The target was the DUF6036 domain-containing protein from Thermoleophilia.

Target sequence: MTRREVPLDAAQILRELDRHRVAYVVVGGLAAQAHGHVRTTQDLDMVPEPTPGNLERLAHALADLGARPAGTMAPAAPGAAELRREDVTSLDTDAGGVDVHRAPPGAAPYADLRARALVLDVAGARVAFAGLDDLIAMKRASGRPIDRSDVIALTEGEAEA

Starting binder sequence: NKRKELRAEYLQFQLAFNFALQKLEKKEEKGEGKKEVSAKIRSLRKRFRERFRRFRRRLRRLR

Co-folded model of the target and the binder:
Amino acid sequence: MTRREVPLDAAQILRELDRHRVAYVVVGGLAAQAHGHVRTTQDLDMVPEPTPGNLERLAHALADLGARPAGTMAPAAPGAAELRREDVTSLDTDAGGVDVHRAPPGAAPYADLRARALVLDVAGARVAFAGLDDLIAMKRASGRPIDRSDVIALTEGEAEA
Amino acid sequence: NKRKELRAEYLQFQLAFNFALQKLEKKEEKGEGKKEVSAKIRSLRKRFRERFRRFRRRLRRLR
Repeated sequence: MTRREVPLDAAQILRELDRHRVAYVVVGGLAAQAHGHVRTTQDLDMVPEPTPGNLERLAHALADLGARPAGTMAPAAPGAAELRREDVTSLDTDAGGVDVHRAPPGAAPYADLRARALVLDVAGARVAFAGLDDLIAMKRASGRPIDRSDVIALTEGEAEA
Repeated sequence: NKRKELRAEYLQFQLAFNFALQKLEKKEEKGEGKKEVSAKIRSLRKRFRERFRRFRRRLRRLR
């Protein structure tokens, strides 16, 4: 796995998304942290509301963060069409790595994912994180070693709470 | 509700810890002050574990 060059300032990314009124749900490792998992994560993973207007707001927020395709020096930030078309858009930003997912394996449709989300006030914004069951389903569908490890931690941490 | 407020407080701490740790890890990769940087990383991880235990205790008390 390639390490990101810019340390992840998740708070800055979340503030910028809020400033642009982007509708989205945080998934992946950061969502696991919201449910009490202690491991660090290298990037912010998200599923945006798939409406054209929301994807335009997301594109503007990413441009303001200096987004470019991961591992590149000079390309322009993605537009809404690319965000709608690609399964995953992997980006480097001035605040760290961002992966934008259209429909991750195991994910419910956006409306259901959002309805079940854990909403927390973080970084001066109200942020939706995938609900525990949805998060576990996505990690099981992904099946990577880190995802299997995350599932164990999430199920053990919930039992201890 | 109080449990959600506590989770938000803890998450905000985790974000700051994650950012600080990644900055130190980048210094370590560059080889700058290896022993001092490694000691700072160990200290930061120790403080995080202690803070995490406190937040877990507080969360249990809200049940």

All structures and outcomes described here were predicted by computation, and none was measured.

## Mutant 1

Binder lysine 4 and alanine 8 were both changed to methionine. In the first helix, Lys4 had rested against target Leu120 and hydrogen-bonded to the Val119 backbone, while Ala8 had grazed the same strand.

The mutant's affinity was estimated to be far lower than that of the parent sequence, which was kept. No reliable binding position emerged, so the contacts could not show which change was responsible.

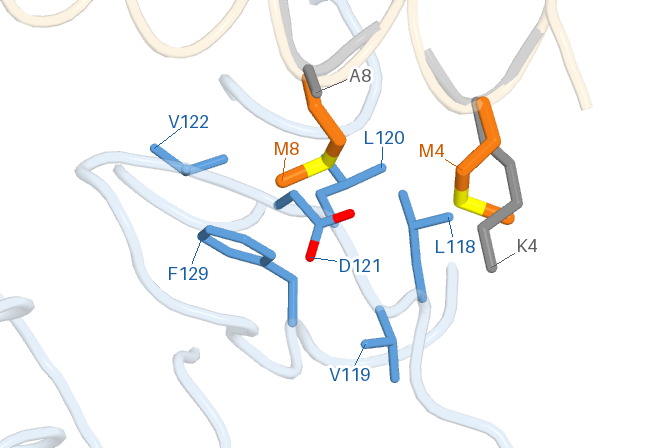
Lysine 4 and alanine 8 to methionine, overlaid on the parent pose near target Val119 and Leu120, with old side chains gray, new ones orange and target residues blue. Each close-up shows one of several predicted models, with close polar atoms joined by dashes; the description keeps to bonds found in a majority of the models.

## Mutant 2

Binder asparagine 18 was changed to valine, and phenylalanine 19 to tyrosine. Midway along the first helix, Asn18 had touched target Thr40 and hydrogen-bonded to the Thr41 backbone, while Phe19 had covered target Pro7, Leu8 and Asp9.

The prediction was a large regression from the parent sequence. The binder could not be placed with confidence. Valine's side chain cannot form hydrogen bonds, so the link to target Thr41 may have been missed.

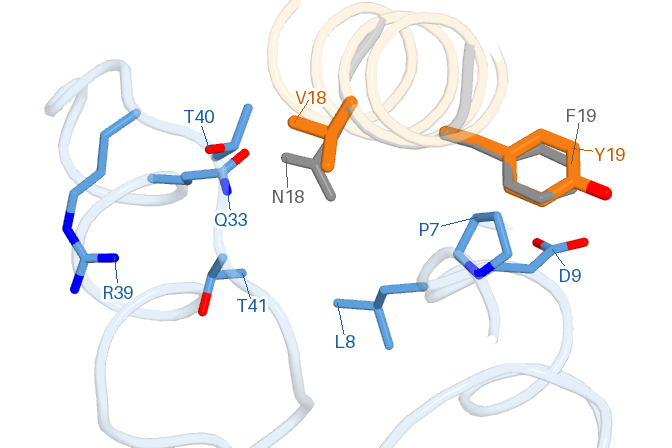
Asparagine 18 to valine and phenylalanine 19 to tyrosine, beside target Pro7, Asp9, Thr40 and Thr41.

## Mutant 3

The binder change of asparagine 18 to valine was next paired with tyrosine 10 to phenylalanine. Tyr10 had only brushed target Val38, on the loop that Asn18 held.

In simulations, this mutant was predicted to bind far less favorably than the parent sequence, and its position was uncertain. Suspicion fell on Val18, shared with the previous mutant, although neither tested it alone.

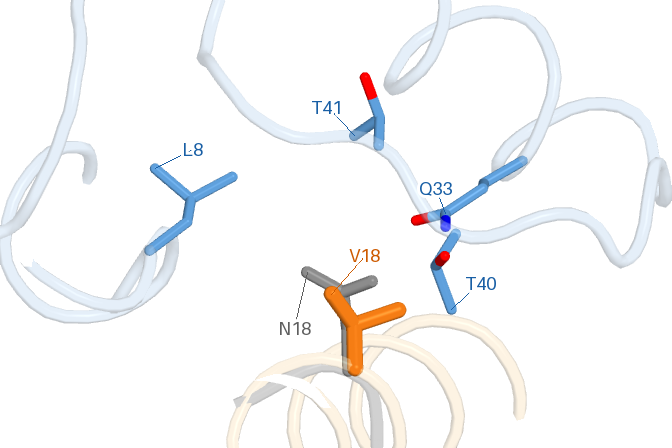
Asparagine 18 to valine, overlaid on the parent pose near target Gln33, Thr40 and Thr41.

## Mutant 4

Binder tyrosine 10 was changed to valine, and glutamate 29 to alanine. Tyr10 had lain at the edge of target Val38, and Glu29 had formed a salt bridge with target Arg3.

With these changes, the binder was predicted to bind more strongly, and it became the parent sequence. Neither new residue made a lasting target contact, and binder Gln12 lost its hydrogen bond to the target Ala123 backbone. The contacts did not explain the gain, but the salt bridge appeared dispensable.

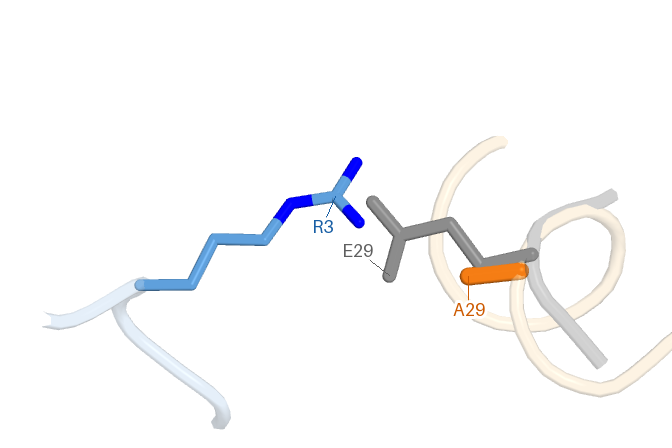
Glutamate 29 to alanine, beside target Arg3.

## Mutant 5

Binder glutamine 12 was changed to lysine, and asparagine 18 to histidine. Gln12 had leaned on target Val122, while Asn18 had engaged target Thr40 and Thr41.

Affinity was estimated to be far below that of the parent sequence. No dependable complex was obtained. Histidine can form hydrogen bonds, but its bulkier ring may not have reproduced asparagine's geometry against the target backbone.

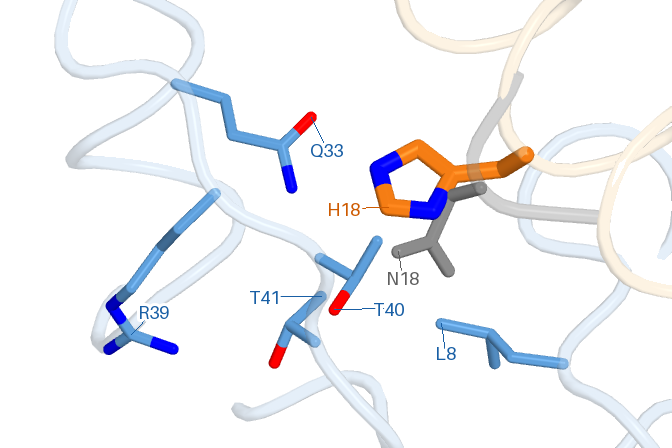
Asparagine 18 to histidine, near target Gln33, Thr40 and Thr41.

## Mutant 6

Binder asparagine 18 was changed to tyrosine, and phenylalanine 52 to glutamate. From the second helix, Phe52 had contacted target Gly36 and Val38, along the loop bound by Asn18.

The computed result was a severe regression from the parent sequence, without a trustworthy binding position. Tyrosine may have crowded the loop, while glutamate would have offered a charge to a nonpolar patch.

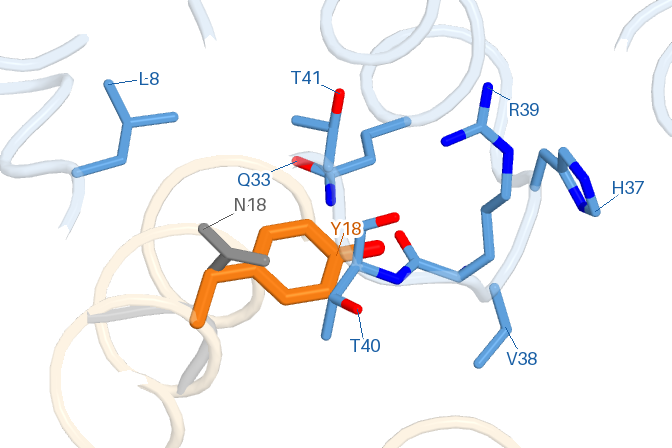
Asparagine 18 to tyrosine, overlaid on the parent pose beside target His37 through Thr41.

## Mutant 7

Binder glutamine 14 was changed to glutamate, and phenylalanine 19 to glycine. Gln14 had touched target Gln33 and hydrogen-bonded to the His37 backbone, while Phe19 had covered target Pro7 through Asp9.

The simulated mutant was predicted to bind much less favorably than the parent sequence. Its placement was unresolved, and either change could have contributed: glutamate lacks glutamine's hydrogen-bond donor, and glycine removes packing surface and tends to destabilize helices.

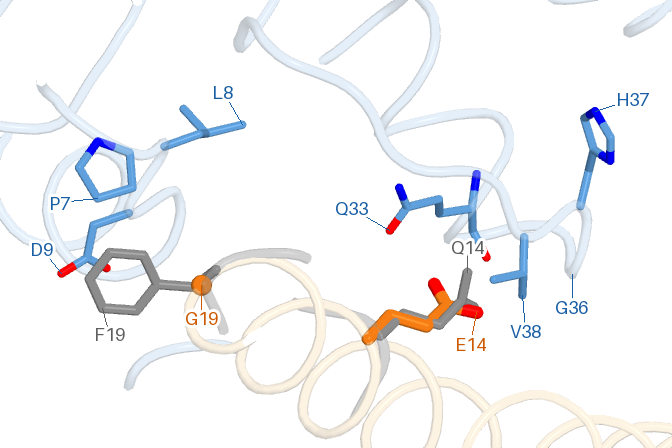
Glutamine 14 to glutamate and phenylalanine 19 to glycine, near target Pro7, Asp9, Gln33 and His37.

## Mutant 8

Binder valine 10 was changed to phenylalanine, and lysine 26 to leucine. Val10 had lacked a steady partner, and Lys26 had only skimmed target Glu5 and Pro7.

So altered, the binder was expected to bind more strongly, and both changes entered the parent sequence. Leu26 settled against target Pro7, binder Lys4 regained contact with target Leu120, and Phe10 made no consistent contact. A nonpolar side chain meeting the proline ring was a plausible source of the gain. The tolerance of Phe10 also strengthened the case against Val18 in mutant 3.

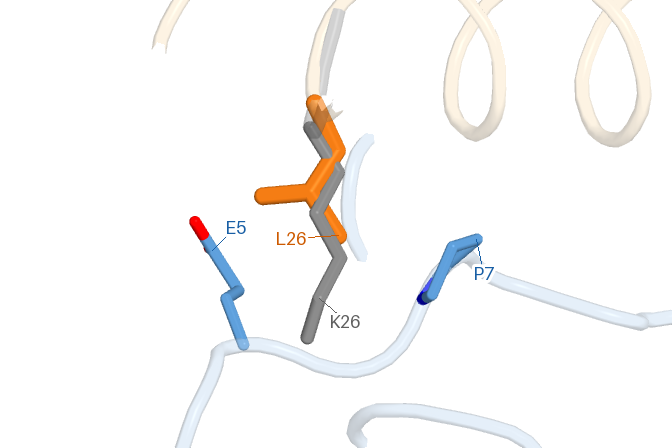
Lysine 26 to leucine, beside target Glu5 and Pro7.

## Mutant 9

Binder leucine 15 was changed to phenylalanine, and phenylalanine 55 to glutamate. Leu15 had sat against target Leu30, whereas Phe55, in the second helix, had no regular target contact.

The mutant's estimated affinity was lower than that of the parent sequence. Phe15 reached target Ala10, Ala11, Leu14, Leu30 and Val122, but the hydrogen bond from binder Gln14 moved from the backbone of target His37 to that of Gln33. The larger ring may have nudged the helix, or Glu55 may have disturbed the binder itself.

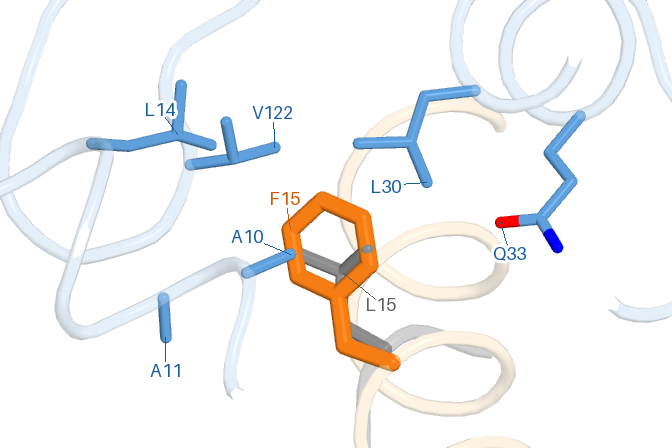
Leucine 15 to phenylalanine, among target Ala10, Leu14, Leu30 and Val122.

## Mutant 10

Binder asparagine 18 was changed to threonine, and lysine 23 to leucine. Asn18 had held target Thr40 and Thr41, and Lys23 had lain against target Pro7.

The prediction was a large step down from the parent sequence. Leu23 kept the proline contact and Thr18 still touched target Thr40, but the Thr41 hydrogen bond disappeared. Binder Gln14, Leu15 and Phe17 also lost their respective contacts with target His37, Leu30 and Thr40. Threonine was perhaps too short to supply a bond that steadied its neighbors.

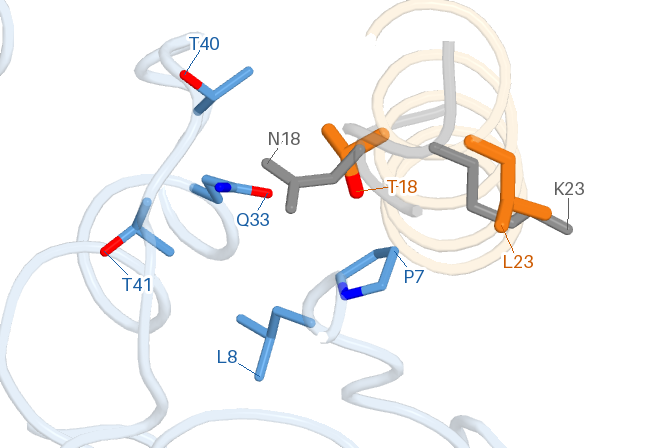
Asparagine 18 to threonine and lysine 23 to leucine, near target Pro7, Thr40 and Thr41.

## Mutant 11

Binder phenylalanine 19 was changed to tyrosine, and phenylalanine 48 to isoleucine. Phe19 had covered target Pro7 through Asp9, and Phe48, in the second helix, had pressed on target Val38.

The mutant's modelled binding was about as favorable as that of the parent sequence, which was retained. Tyr19 preserved the old contacts, Ile48 scarcely reached target Val38, and binder Gln14 switched its bond from target His37 to Gln33. Tyrosine thus seemed acceptable here, pointing to Val18 as the difficulty in mutant 2.

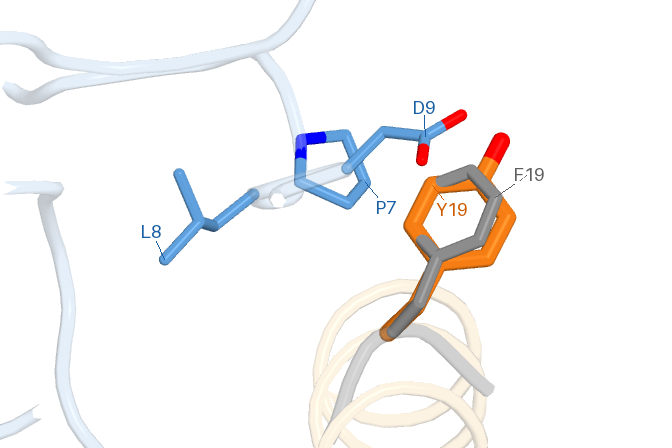
Phenylalanine 19 to tyrosine, beside target Pro7, Leu8 and Asp9.

## Mutant 12

Binder leucine 11 was changed to tryptophan, and phenylalanine 19 to lysine. Leu11 had nestled among target Gln33, Ala34, Val122 and Phe129, while Phe19 had lain over target Pro7 through Asp9.

With these changes, the binder was predicted to bind far less strongly than the parent sequence. Trp11 added contacts with target Leu14 and Leu30, including a hydrogen bond to the Leu30 backbone, and Lys19 traded packing for a salt bridge with target Asp9. However, binder Gln14, Leu15 and Phe17 each lost a contact, suggesting that the bulky tryptophan displaced the helix.

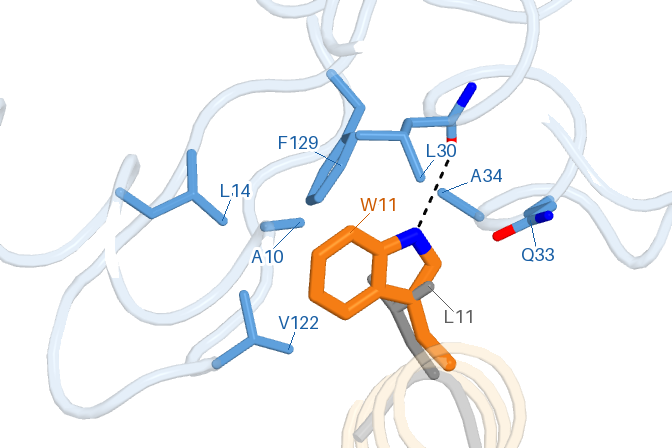
Leucine 11 to tryptophan, among target Leu30, Ala34, Val122 and Phe129.

## Mutant 13

Binder arginine 3 was changed to glutamine, and phenylalanine 55 to leucine. Neither had touched the target consistently.

Affinity was estimated to be lower than that of the parent sequence. The new residues also lacked steady contacts, while binder Phe10 gained one with target Gly36 and binder Gln14 bonded to the target Gln33 backbone. These contacts left the decline unexplained.

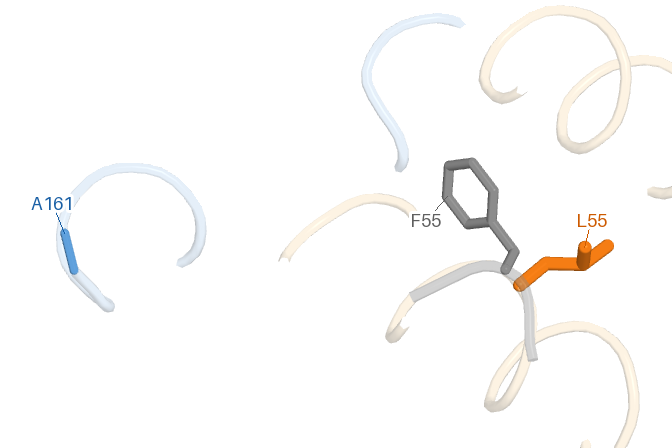
Phenylalanine 55 to leucine, near target Ala161.

## Mutant 14

Binder glutamine 12 was changed to isoleucine, and arginine 56 to serine. Gln12 had touched target Val122 and had by then recovered its bond to the Ala123 backbone. Arg56 had no stable target partner.

The computed outcome was a regression from the parent sequence. Ile12 only grazed target Asp121 and Val122, binder Leu26 left target Pro7, and binder Gln14 exchanged its bond to target His37 for one to Gln33. Losing the glutamine amide may have loosened the hold on the target strand.

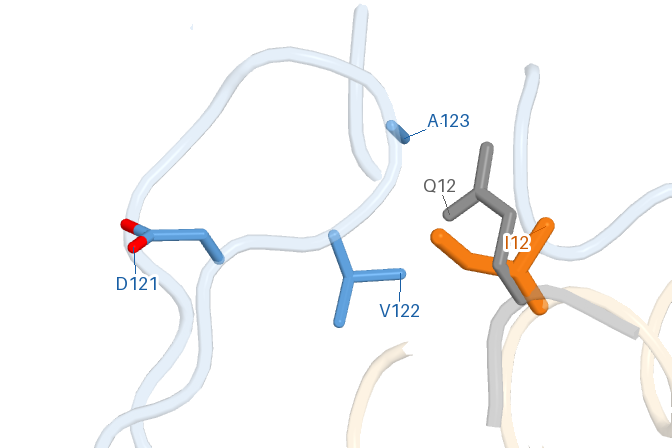
Glutamine 12 to isoleucine, beside target Asp121, Val122 and Ala123.

## Mutant 15

Binder phenylalanine 19 was changed to methionine, and glutamine 22 to threonine. Phe19 had spanned target Pro7 through Asp9, while Gln22 had touched target Pro7 and hydrogen-bonded to the Leu8 and Thr41 backbones.

In the modelled complex, the mutant was predicted to bind less favorably than the parent sequence. Met19 retained only target Asp9, Thr22 retained only target Pro7, and binder Leu15 parted from target Leu30. Packing and hydrogen bonds had apparently been surrendered without compensation.

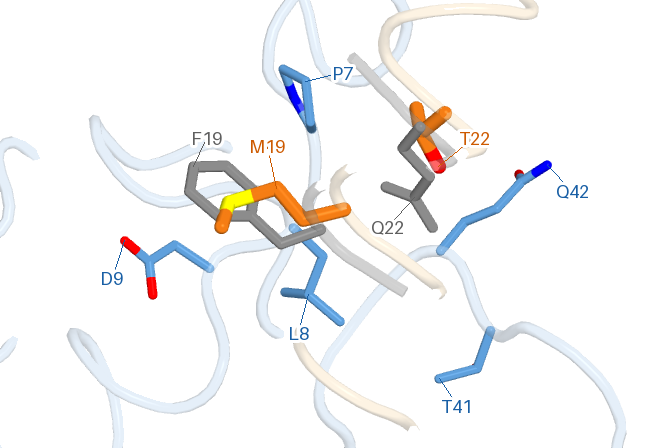
Phenylalanine 19 to methionine and glutamine 22 to threonine, near target Pro7, Leu8, Asp9 and Thr41.

## Mutant 16

Binder leucine 11 was changed to tryptophan, and arginine 56 to tyrosine. Leu11 had occupied the pocket formed by target Gln33, Ala34, Val122 and Phe129, while Arg56 had no persistent contact.

So changed, the binder was expected to bind much less strongly than the parent sequence. No convincing arrangement of the complex emerged. Together with mutant 12, this suggested that tryptophan was too large for the pocket.

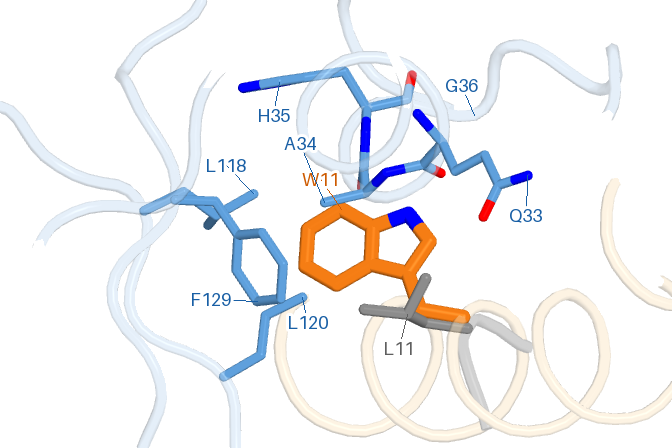
Leucine 11 to tryptophan, overlaid on the parent pose near target Gln33, Ala34, Leu120 and Phe129.

## Mutant 17

Binder arginine 3 was changed to threonine, and leucine 11 to isoleucine. Arg3 had no lasting target contact, whereas Leu11 had bridged the target's helix at Gln33 and Ala34 and its strands at Val122 and Phe129.

The estimated affinity fell below that of the parent sequence. Ile11 kept only the helix contacts, binder Phe17 left target Thr40, and binder Gln14 shifted its bond from target His37 to Gln33. Isoleucine branches closer to the backbone than leucine, and that shape probably fitted the pocket less well.

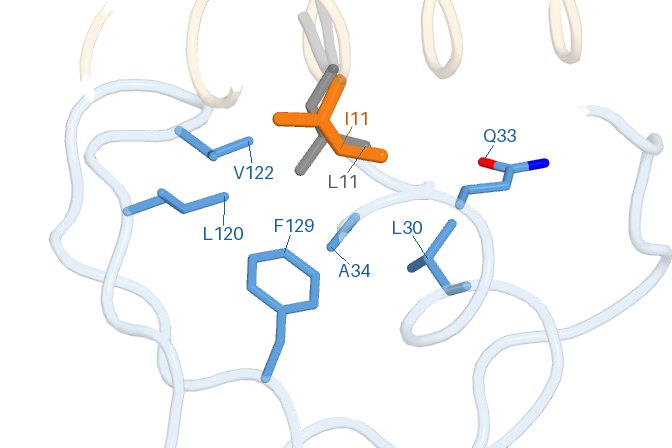
Leucine 11 to isoleucine, among target Gln33, Ala34, Val122 and Phe129.

## Mutant 18

Binder phenylalanine 19 was changed to asparagine, and glutamine 22 to leucine. Phe19 had covered target Pro7 through Asp9, while Gln22 had met target Pro7 and bonded to the Leu8 and Thr41 backbones.

The prediction was an improvement on the parent sequence, and both changes were carried forward. Asn19 touched target Asp9 and hydrogen-bonded to the Leu8 backbone, while Leu22 lay against target Pro7 and Leu8 without glutamine's hydrogen bonds. The two positions seemed to have exchanged polar and nonpolar roles, providing the compensation that mutant 15 lacked.

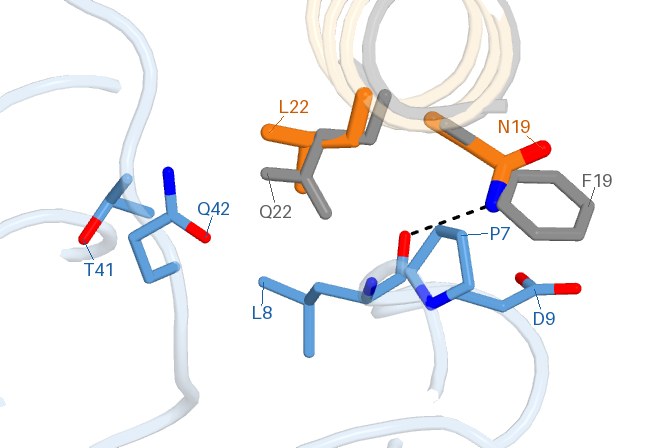
Phenylalanine 19 to asparagine and glutamine 22 to leucine, near target Pro7, Leu8, Asp9 and Thr41.

## Mutant 19

Binder asparagine 18 was changed to valine, and phenylalanine 52 to histidine. In the new parent sequence, Asn18 had hydrogen-bonded to target Gln33 as well as engaging Thr40 and Thr41. Phe52 had rested on target Val38.

In simulations, the mutant was predicted to bind less favorably than the parent sequence. His52 kept the Val38 contact, but Val18 retained only target Thr40, which binder Phe17 no longer touched. The missing hydrogen bonds were a likely cause.

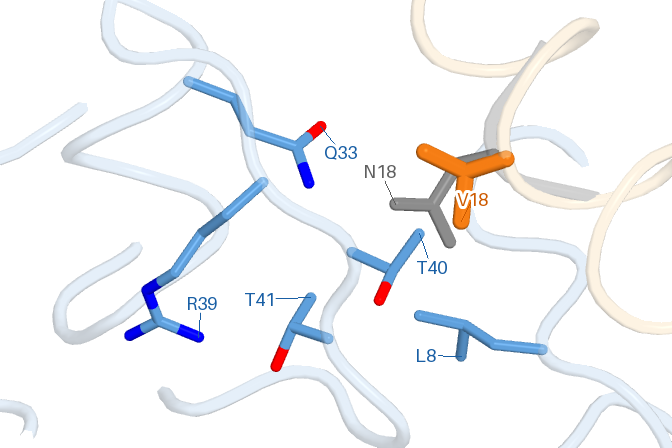
Asparagine 18 to valine, beside target Gln33, Thr40 and Thr41.

## The final design

Mutant 18 was the best design, with far better predicted binding than the start. It carried tyrosine 10 to phenylalanine, phenylalanine 19 to asparagine, glutamine 22 to leucine, lysine 26 to leucine and glutamate 29 to alanine.

Final binder sequence: NKRKELRAEFLQFQLAFNNALLKLELKEAKGEGKKEVSAKIRSLRKRFRERFRRFRRRLRRLR

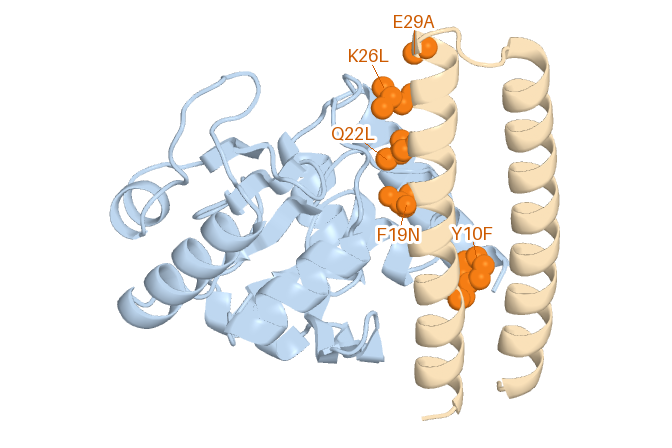
The final complex, with the target pale blue, the binder pale orange and side chains differing from the start as orange spheres.

Because changes came in pairs, the preferences of single positions remained inferences. The predictions favored an interface carried by the binder's first helix, with Leu11 in the pocket by target Ala34, Val122 and Phe129, and Leu15 against target Ala10, Ala11 and Leu30. They favored amide side chains wherever target backbone was available: binder Gln12, Gln14, Asn18 and Asn19 bonded to target Ala123, His37, Thr41 and Leu8, respectively.

Nonpolar side chains suited the loop surfaces, with binder Leu22 and Leu26 on target Pro7, binder Phe17 and Leu21 on target Thr40, and binder Phe48 and Phe52 on target Val38. At the edge, binder Arg56 formed a salt bridge with target Glu160, and binder Arg63 bonded to the target Ala161 backbone.

The predictions disfavored every mutant that replaced binder Asn18, as well as those with tryptophan or isoleucine at position 11 or phenylalanine at position 15. Overall, they favored well-fitted leucines and well-placed amides over larger side chains that simply touched more of the target.